# Exploring a minibinder's interface with a Janibacter hydrolase

The target is an SGNH/GDSL hydrolase family protein from Janibacter.

Target sequence: MSTDDQDRVRTFIYGSCVSRDTLETMGDTHELIAYVARQSAVSAGHPAEGVWSKLEPIESPFQRRNVQGDIEGDALTQLARRADEVDVLVIDLIDERGGVVEVGGGYVSRLAELWRAGGAEATSDGHQIDFGTDEHFALWSPAIARLAAEIDELGLTDRVVVLETAWADALDDGESLEAKESGLTPDEANARYRRYYDRVRRLGWQVVTLPAELTASTREHQWGASPFHYTAQAYGHLAAGIRDAVSPR

Starting minibinder: MTREEKKAIYKKFRKWLKKQEKKLKELKEANGGISPEVLAIISEKMKELGLPSEDAPLYLSED

Co-folded model of the target and the binder:
Amino acid sequence: MSTDDQDRVRTFIYGSCVSRDTLETMGDTHELIAYVARQSAVSAGHPAEGVWSKLEPIESPFQRRNVQGDIEGDALTQLARRADEVDVLVIDLIDERGGVVEVGGGYVSRLAELWRAGGAEATSDGHQIDFGTDEHFALWSPAIARLAAEIDELGLTDRVVVLETAWADALDDGESLEAKESGLTPDEANARYRRYYDRVRRLGWQVVTLPAELTASTREHQWGASPFHYTAQAYGHLAAGIRDAVSPR
Amino acid sequence: MTREEKKAIYKKFRKWLKKQEKKLKELKEANGGISPEVLAIISEKMKELGLPSEDAPLYLSED
Repeated sequence: MSTDDQDRVRTFIYGSCVSRDTLETMGDTHELIAYVARQSAVSAGHPAEGVWSKLEPIESPFQRRNVQGDIEGDALTQLARRADEVDVLVIDLIDERGGVVEVGGGYVSRLAELWRAGGAEATSDGHQIDFGTDEHFALWSPAIARLAAEIDELGLTDRVVVLETAWADALDDGESLEAKESGLTPDEANARYRRYYDRVRRLGWQVVTLPAELTASTREHQWGASPFHYTAQAYGHLAAGIRDAVSPR
Repeated sequence: MTREEKKAIYKKFRKWLKKQEKKLKELKEANGGISPEVLAIISEKMKELGLPSEDAPLYLSED
């Protein structure tokens, strides 16, 4: 009989709570070795000078690491450092939802941890680029292609799984979901995400798509109901998709 | 409004928001997530302070 954690599939997440929540259902077989969140592909490789020093202290080590990483644009550096250890690279696009601000010669992602630490005032001289606009997509499309090329250079292309999850507009009991996220309704977000996922499909990565019939939220989620907080059944489907898409070596 | 005055208003707003954390968490739990009520609390304070209230959702996400 073996309970050997040494055999667990070493997983790097470049994504959000959706990937993290999925992986939490897989703890017996998958180990999270790194988690880069809150960093748009537009920000990766494009440090935004002068932003970090303007922020108030961030007490949570997790939030601090991700905000600082986004400002530094460090996702590819973190991946390259761990590349030999990565059995699966899970990517999701949920944290693109806030768009970016061009500031300090680079980009930062307009997301809650940065904003609560003073991001609005720290980036007030910047140029805001909203998710889903033509301007954002014109930046994002080459950025995700560059990310794909760097991942290929690291030998990881066949280890990538992208989670494609539409935003839920209802709870699992059929009740309409009342909340927006990042100023978007589920219908608005899903329309905007369409060309981003279309772009991803041309990168040579495996994509696991949450079926529409499983795209529901629940008040039982650890963080409560939200357009991208799904049910246990939805996470089970995504987890099975990860297992099927990338076998351990 | 000067840049320094704007920074001071944002700092005042963020201090107010910090004081609301317990109340907002309790409302979120009672509502089973972020709701129009929780969003309105934030957006109305931002309007009172002259801040862009359309940004209120950016302060609420917890994932």

All structures and binding effects described here are computed, and none has been measured.

## 1. What does Tyr10Phe + Arg14Ser + Gly32His do?

Prediction: The variant scores below the parent sequence, here the starting design. On the binder's first helix, Arg14 forms salt bridges with target Glu56 and Glu121, which the short, neutral serine loses. Phe10 still rests on target Ala120 and Glu121, and loop residue His32 keeps its backbone hydrogen bond to target Ala225. Arg14Ser is a likely contributor, though it is not isolated.

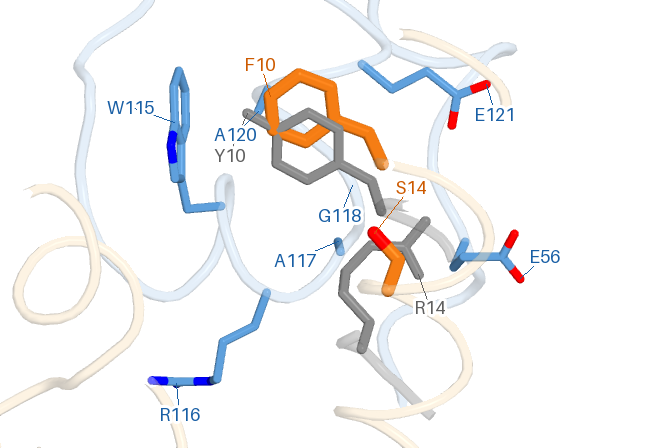
Arg14Ser and Tyr10Phe near target Glu56, Ala120 and Glu121, with old side chains gray, new ones orange and target residues blue. Only one of the repeated predictions is pictured each time, with dashes for its possible hydrogen bonds; the text goes by what most predictions agree on, which may be fewer bonds.

## 2. How does Tyr10Arg + Arg14Lys + Glu62Lys fare?

Prediction: The predicted effect is strongly negative. Two substitutions sit in the binder's first helix and one in its C-terminal loop, together adding considerable positive charge. The variant cannot be placed reliably on the target, so there are no new contacts to explain the result.

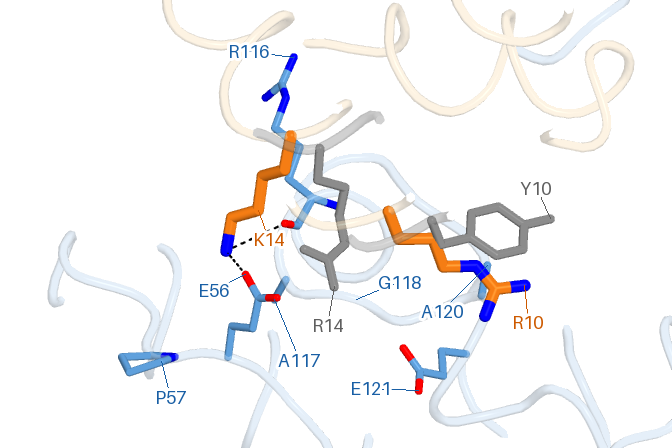
Arg14Lys and Tyr10Arg, shown with target Glu56, Arg116, Ala120 and Glu121.

## 3. What follows from Arg14Tyr + Leu58Ile + Ser61Asp?

Prediction: Predicted affinity is much lower. Binder Tyr14 touches target Gly118 but cannot replace arginine's salt bridges. In the binder's loop, Ile58 keeps leucine's contacts with target Arg110 and Trp115. Asp61 trades a backbone hydrogen bond to target Arg116 for a salt bridge with Arg97, while approaching the target's negative Glu181. Lost attraction and new repulsion may both contribute.

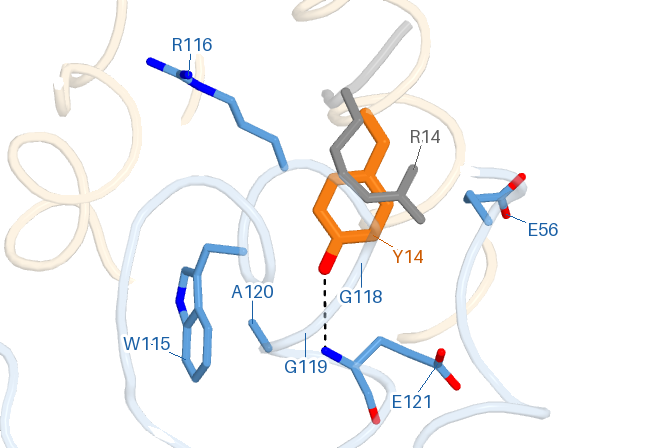
Arg14Tyr beside target Glu56, Gly118 and Glu121.

## 4. What does Arg14His do alone?

Prediction: The modelled interaction gets weaker. Histidine, shorter and mostly neutral, keeps contact with target Gly118 but loses both salt bridges and the packing against target Arg116 and Ala117. This single substitution suggests that the site favors arginine's combination of reach and positive charge.

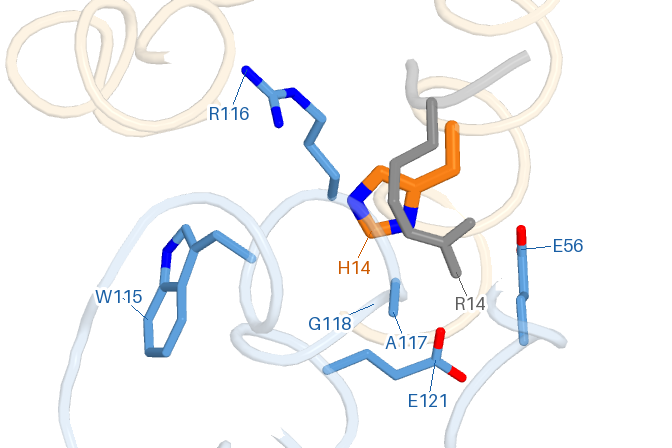
Arg14His with target Glu56, Arg116, Gly118 and Glu121.

## 5. What is the effect of Glu62Val?

Prediction: Predicted binding is improved. In the binder's C-terminal loop, Glu62 only grazes target Trp223. Valine instead settles against target Glu181 and Phe228, and its backbone hydrogen-bonds to target His229. A compact nonpolar group plausibly suits these aromatic and acidic neighbors better than another negative charge. Glu62Val joins the parent sequence.

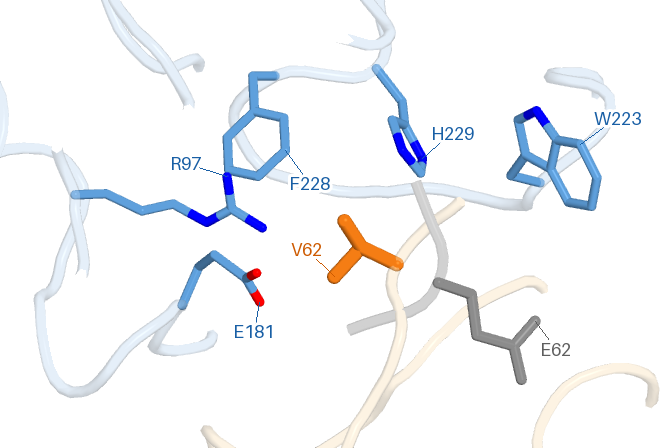
Glu62Val among target Glu181, Trp223, Phe228 and His229.

## 6. How does Ser61Glu compare?

Prediction: It scores below the new parent sequence. Serine at this loop position only brushes target Ala112 and Glu113, whereas glutamate lies against target Arg116. However, binder Val62 loses its contacts with target Phe228 and His229, and binder Pro57 leaves target Ser182. The new contact may come at the expense of the surrounding loop's fit.

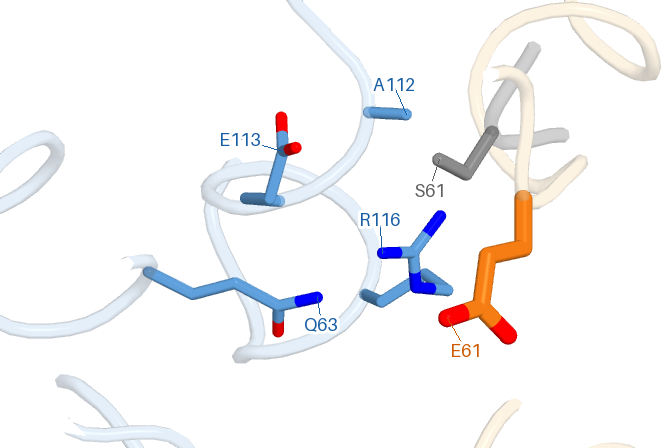
Ser61Glu near target Ala112, Glu113 and Arg116.

## 7. What happens with Tyr10Asp + Lys11Arg + Asp63Trp?

Prediction: Predicted binding is greatly reduced. On the binder's helix, Asp10 gives up most of tyrosine's contact with target Ala120 and Glu121, while Arg11 stays peripheral. At the binder's tip, Trp63 still touches target Trp223 but loses the salt bridge to Arg38. Binder Arg14 also loses its bridge to target Glu121, so the cost may be spread across the interface.

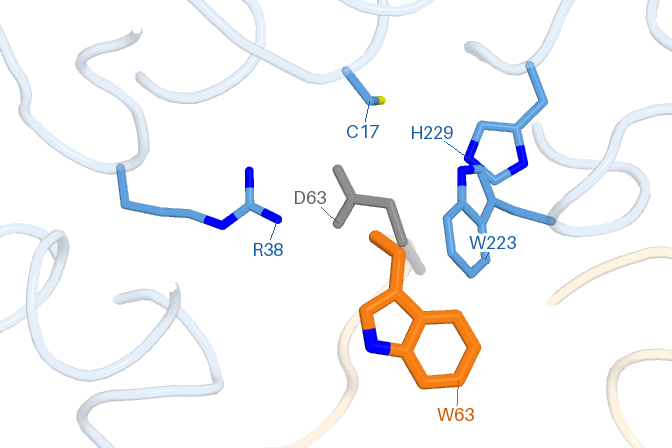
Asp63Trp with target Cys17, Arg38, Trp223 and His229.

## 8. What does Tyr10Trp change?

Prediction: The modelled interaction gets much weaker. Both rings lie against target Ala120 and Glu121, so the contacts do not explain the drop. One possibility is that the larger indole fits less comfortably between the binder's helix and the target.

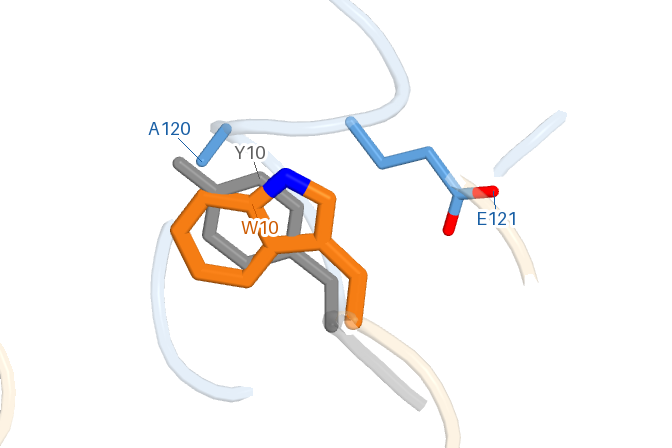
Tyr10Trp beside target Ala120 and Glu121.

## 9. How does Tyr59Phe + Val62Glu + Asp63Asn fare?

Prediction: This loop variant scores far below the parent sequence. Phe59 keeps target Trp115 but loses tyrosine's packing and backbone hydrogen bond with target Arg116. Restoring Glu62 exchanges valine's contacts for one with target Trp223. Neutral Asn63 hydrogen-bonds to target His229 and, through its backbone, Arg38, but forms no salt bridge. Any of these changes could contribute.

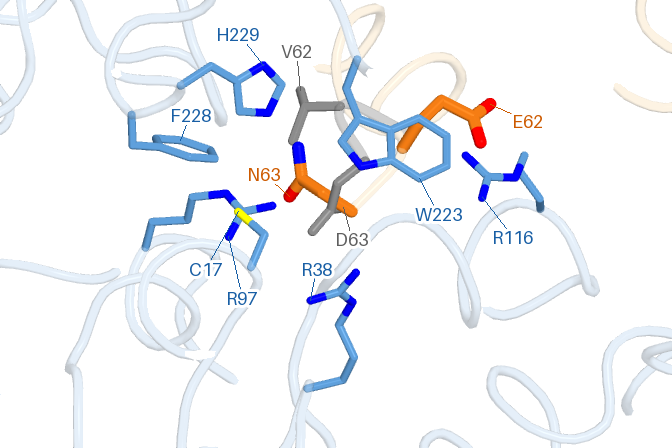
Asp63Asn and Val62Glu among target Arg38, Trp223, Phe228 and His229.

## 10. What does Asp63Gly do alone?

Prediction: The predicted effect is negative. Without a side chain, the binder's last residue loses its salt bridge to target Arg38 and most of its contact with Trp223. Binder Val62 also loses its hydrogen bond to target His229. Aspartate appears useful despite lying near the target's negative Glu113, and glycine's flexibility may further loosen the loop.

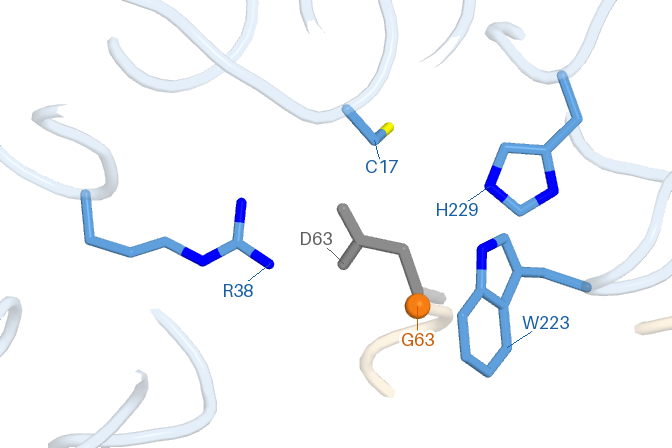
Asp63Gly near target Cys17, Arg38 and Trp223.

## 11. How does Val62Leu compare?

Prediction: Predicted affinity is lower. Leucine preserves valine's contacts with target Glu181, Phe228 and His229, so those offer no explanation. Elsewhere, binder Pro57 loses its packing against target Ser182, hinting that the longer side chain shifts the loop.

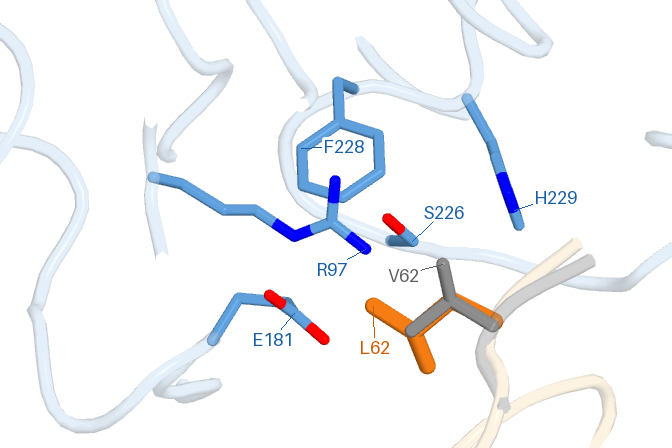
Val62Leu with target Glu181, Phe228 and His229.

## 12. What follows from Lys11Tyr + Glu21Arg + Tyr59Glu?

Prediction: Predicted binding is sharply reduced. In the parent sequence, helix residues Lys11 and Glu21 hardly reach the target, while loop residue Tyr59 rests against target Trp115 and Arg116. Replacing that ring with a carboxylate could be costly, but the variant has no dependable modelled position and the substitutions cannot be separated.

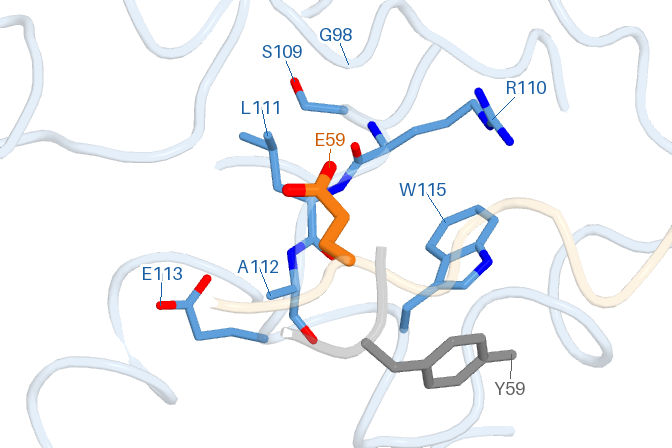
Tyr59Glu near target Arg110, Glu113 and Trp115, with the variant laid onto the parent's pose.

## 13. What is the effect of Lys28Asn + Asp55Val?

Prediction: The variant scores far below the parent sequence. Helix residue Lys28 skims target Trp223, and loop residue Asp55 forms a salt bridge with target Arg110. Neither replacement keeps a lasting target contact. Binder Tyr59 also stops packing against target Arg116, suggesting a wider disturbance that either substitution could cause.

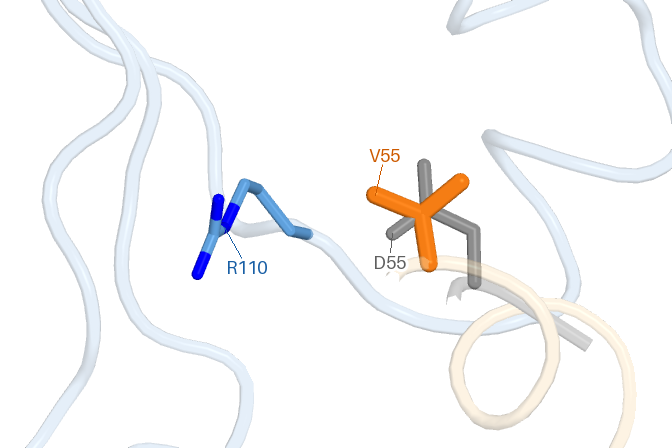
Asp55Val beside target Arg110.

## 14. What happens with Leu27Ile + Pro57Tyr + Ser61Leu?

Prediction: The modelled interaction gets stronger. In the binder's loop, Tyr57 keeps proline's contact with target Ser182, extends to Gly183 and hydrogen-bonds to Arg110. Leu61 lies against target Ala112, Glu113 and Arg116, where serine makes little contact. Helix position 27 has no persistent target contact before or after.

Fuller loop packing plausibly explains the gain, although no substitution is isolated. The backbone hydrogen bond of binder Val62 also switches from target His229 to Arg38. All three substitutions carry forward.

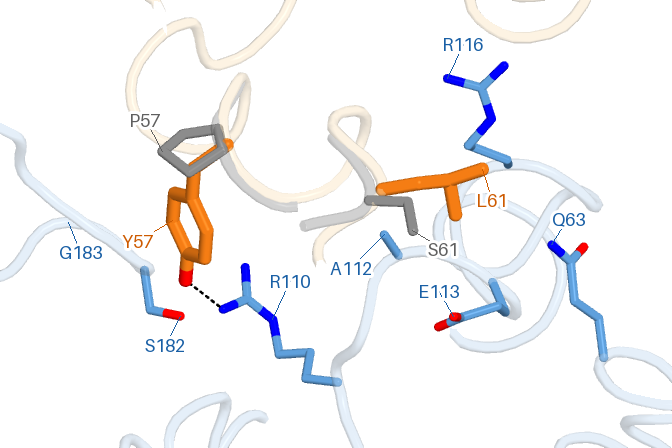
Ser61Leu and Pro57Tyr with target Arg110, Ala112, Glu113, Arg116 and Ser182.

## 15. What does Arg14Ala + Leu58Val + Tyr59Asp do?

Prediction: The predicted effect is large and negative. The binder loses the arginine that pairs with target Glu56 and Glu121, and both loop side chains resting on target Trp115 shrink. These are plausible causes, but the variant's placement is too uncertain to reveal its contacts.

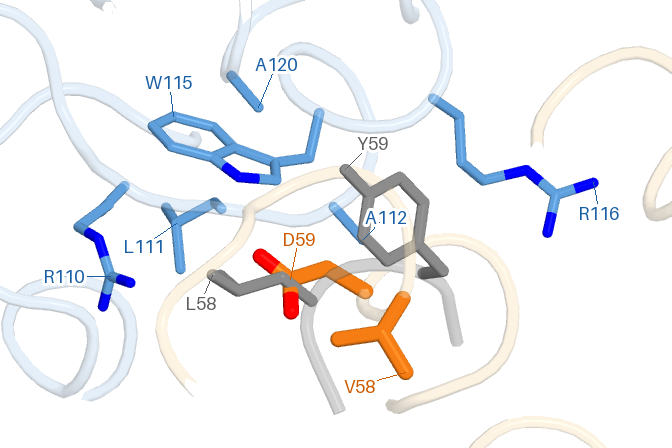
Tyr59Asp and Leu58Val near target Arg110, Trp115 and Arg116, with the variant laid onto the parent's pose.

## 16. How does Asp55Glu + Leu60Ile fare?

Prediction: Predicted affinity is higher, and both loop substitutions enter the parent sequence. The contacts do not explain why. Glu55 loses the salt bridge to target Arg110 and only brushes target Trp115 and Gln128, while Ile60, like leucine, scarcely meets target Ala112. That bridge therefore seems dispensable here, which cautions against blaming its loss for the Lys28Asn + Asp55Val result.

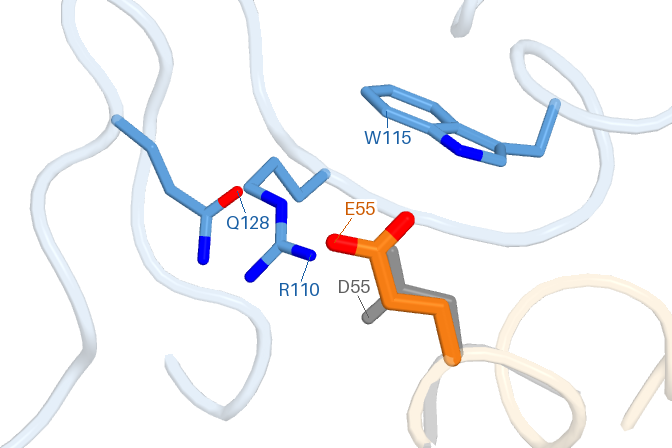
Asp55Glu with target Arg110, Trp115 and Gln128.

## 17. What does Val62Trp + Asp63Ile change?

Prediction: Predicted binding is reduced. Binder Trp62 keeps valine's packing partners, spreads onto target Ser226, Pro227 and His229, and hydrogen-bonds to target Glu181. Ile63 still touches target Trp223. However, both positions lose their links to target Arg38, and the extra packing apparently fails to compensate.

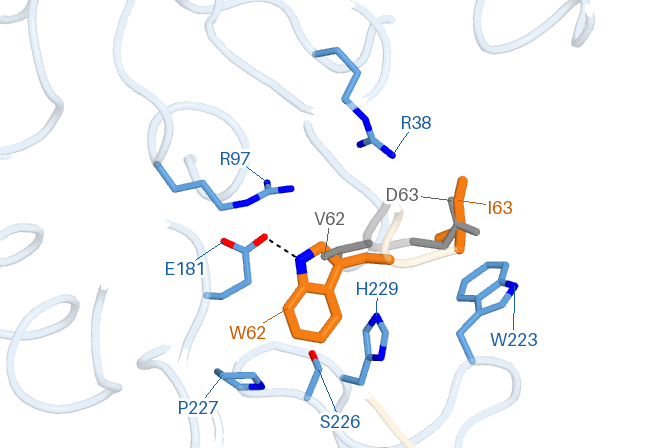
Val62Trp and Asp63Ile among target Arg38, Glu181, Trp223 and His229.

## The resulting design

The best design is variant 16, which scores far above the start. It carries Leu27Ile + Asp55Glu + Pro57Tyr + Leu60Ile + Ser61Leu + Glu62Val.

Final sequence: MTREEKKAIYKKFRKWLKKQEKKLKEIKEANGGISPEVLAIISEKMKELGLPSEEAYLYILVD

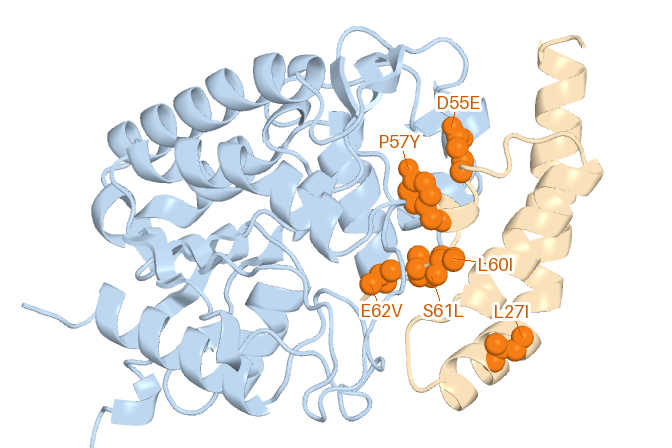
The final complex, with the target pale blue, the binder pale orange and side chains that differ from the start as orange spheres.

## What this target wants from a binder

On the binder's first helix, the predictions favor Arg14, whose long, positive side chain reaches target Glu56 and Glu121, and Tyr10 against target Ala120 and Glu121. Every variant replacing either scores lower, including the single substitutions Arg14His and Tyr10Trp.

In the binder's C-terminal loop, they favor aromatic and nonpolar side chains: Tyr57 against target Ser182, Leu58 and Tyr59 against target Trp115, and Leu61 beside target Arg116. That evidence comes from combined substitutions, as does the hint that binder position 55 prefers an acid. Single substitutions support a compact Val62 against target Glu181 and Phe228, and an acidic Asp63 paired with target Arg38.

The predictions argue against acidic side chains at binder positions 59, 61 and 62, extra bulk at 10 or 62, and removing the charge at 14 or 63.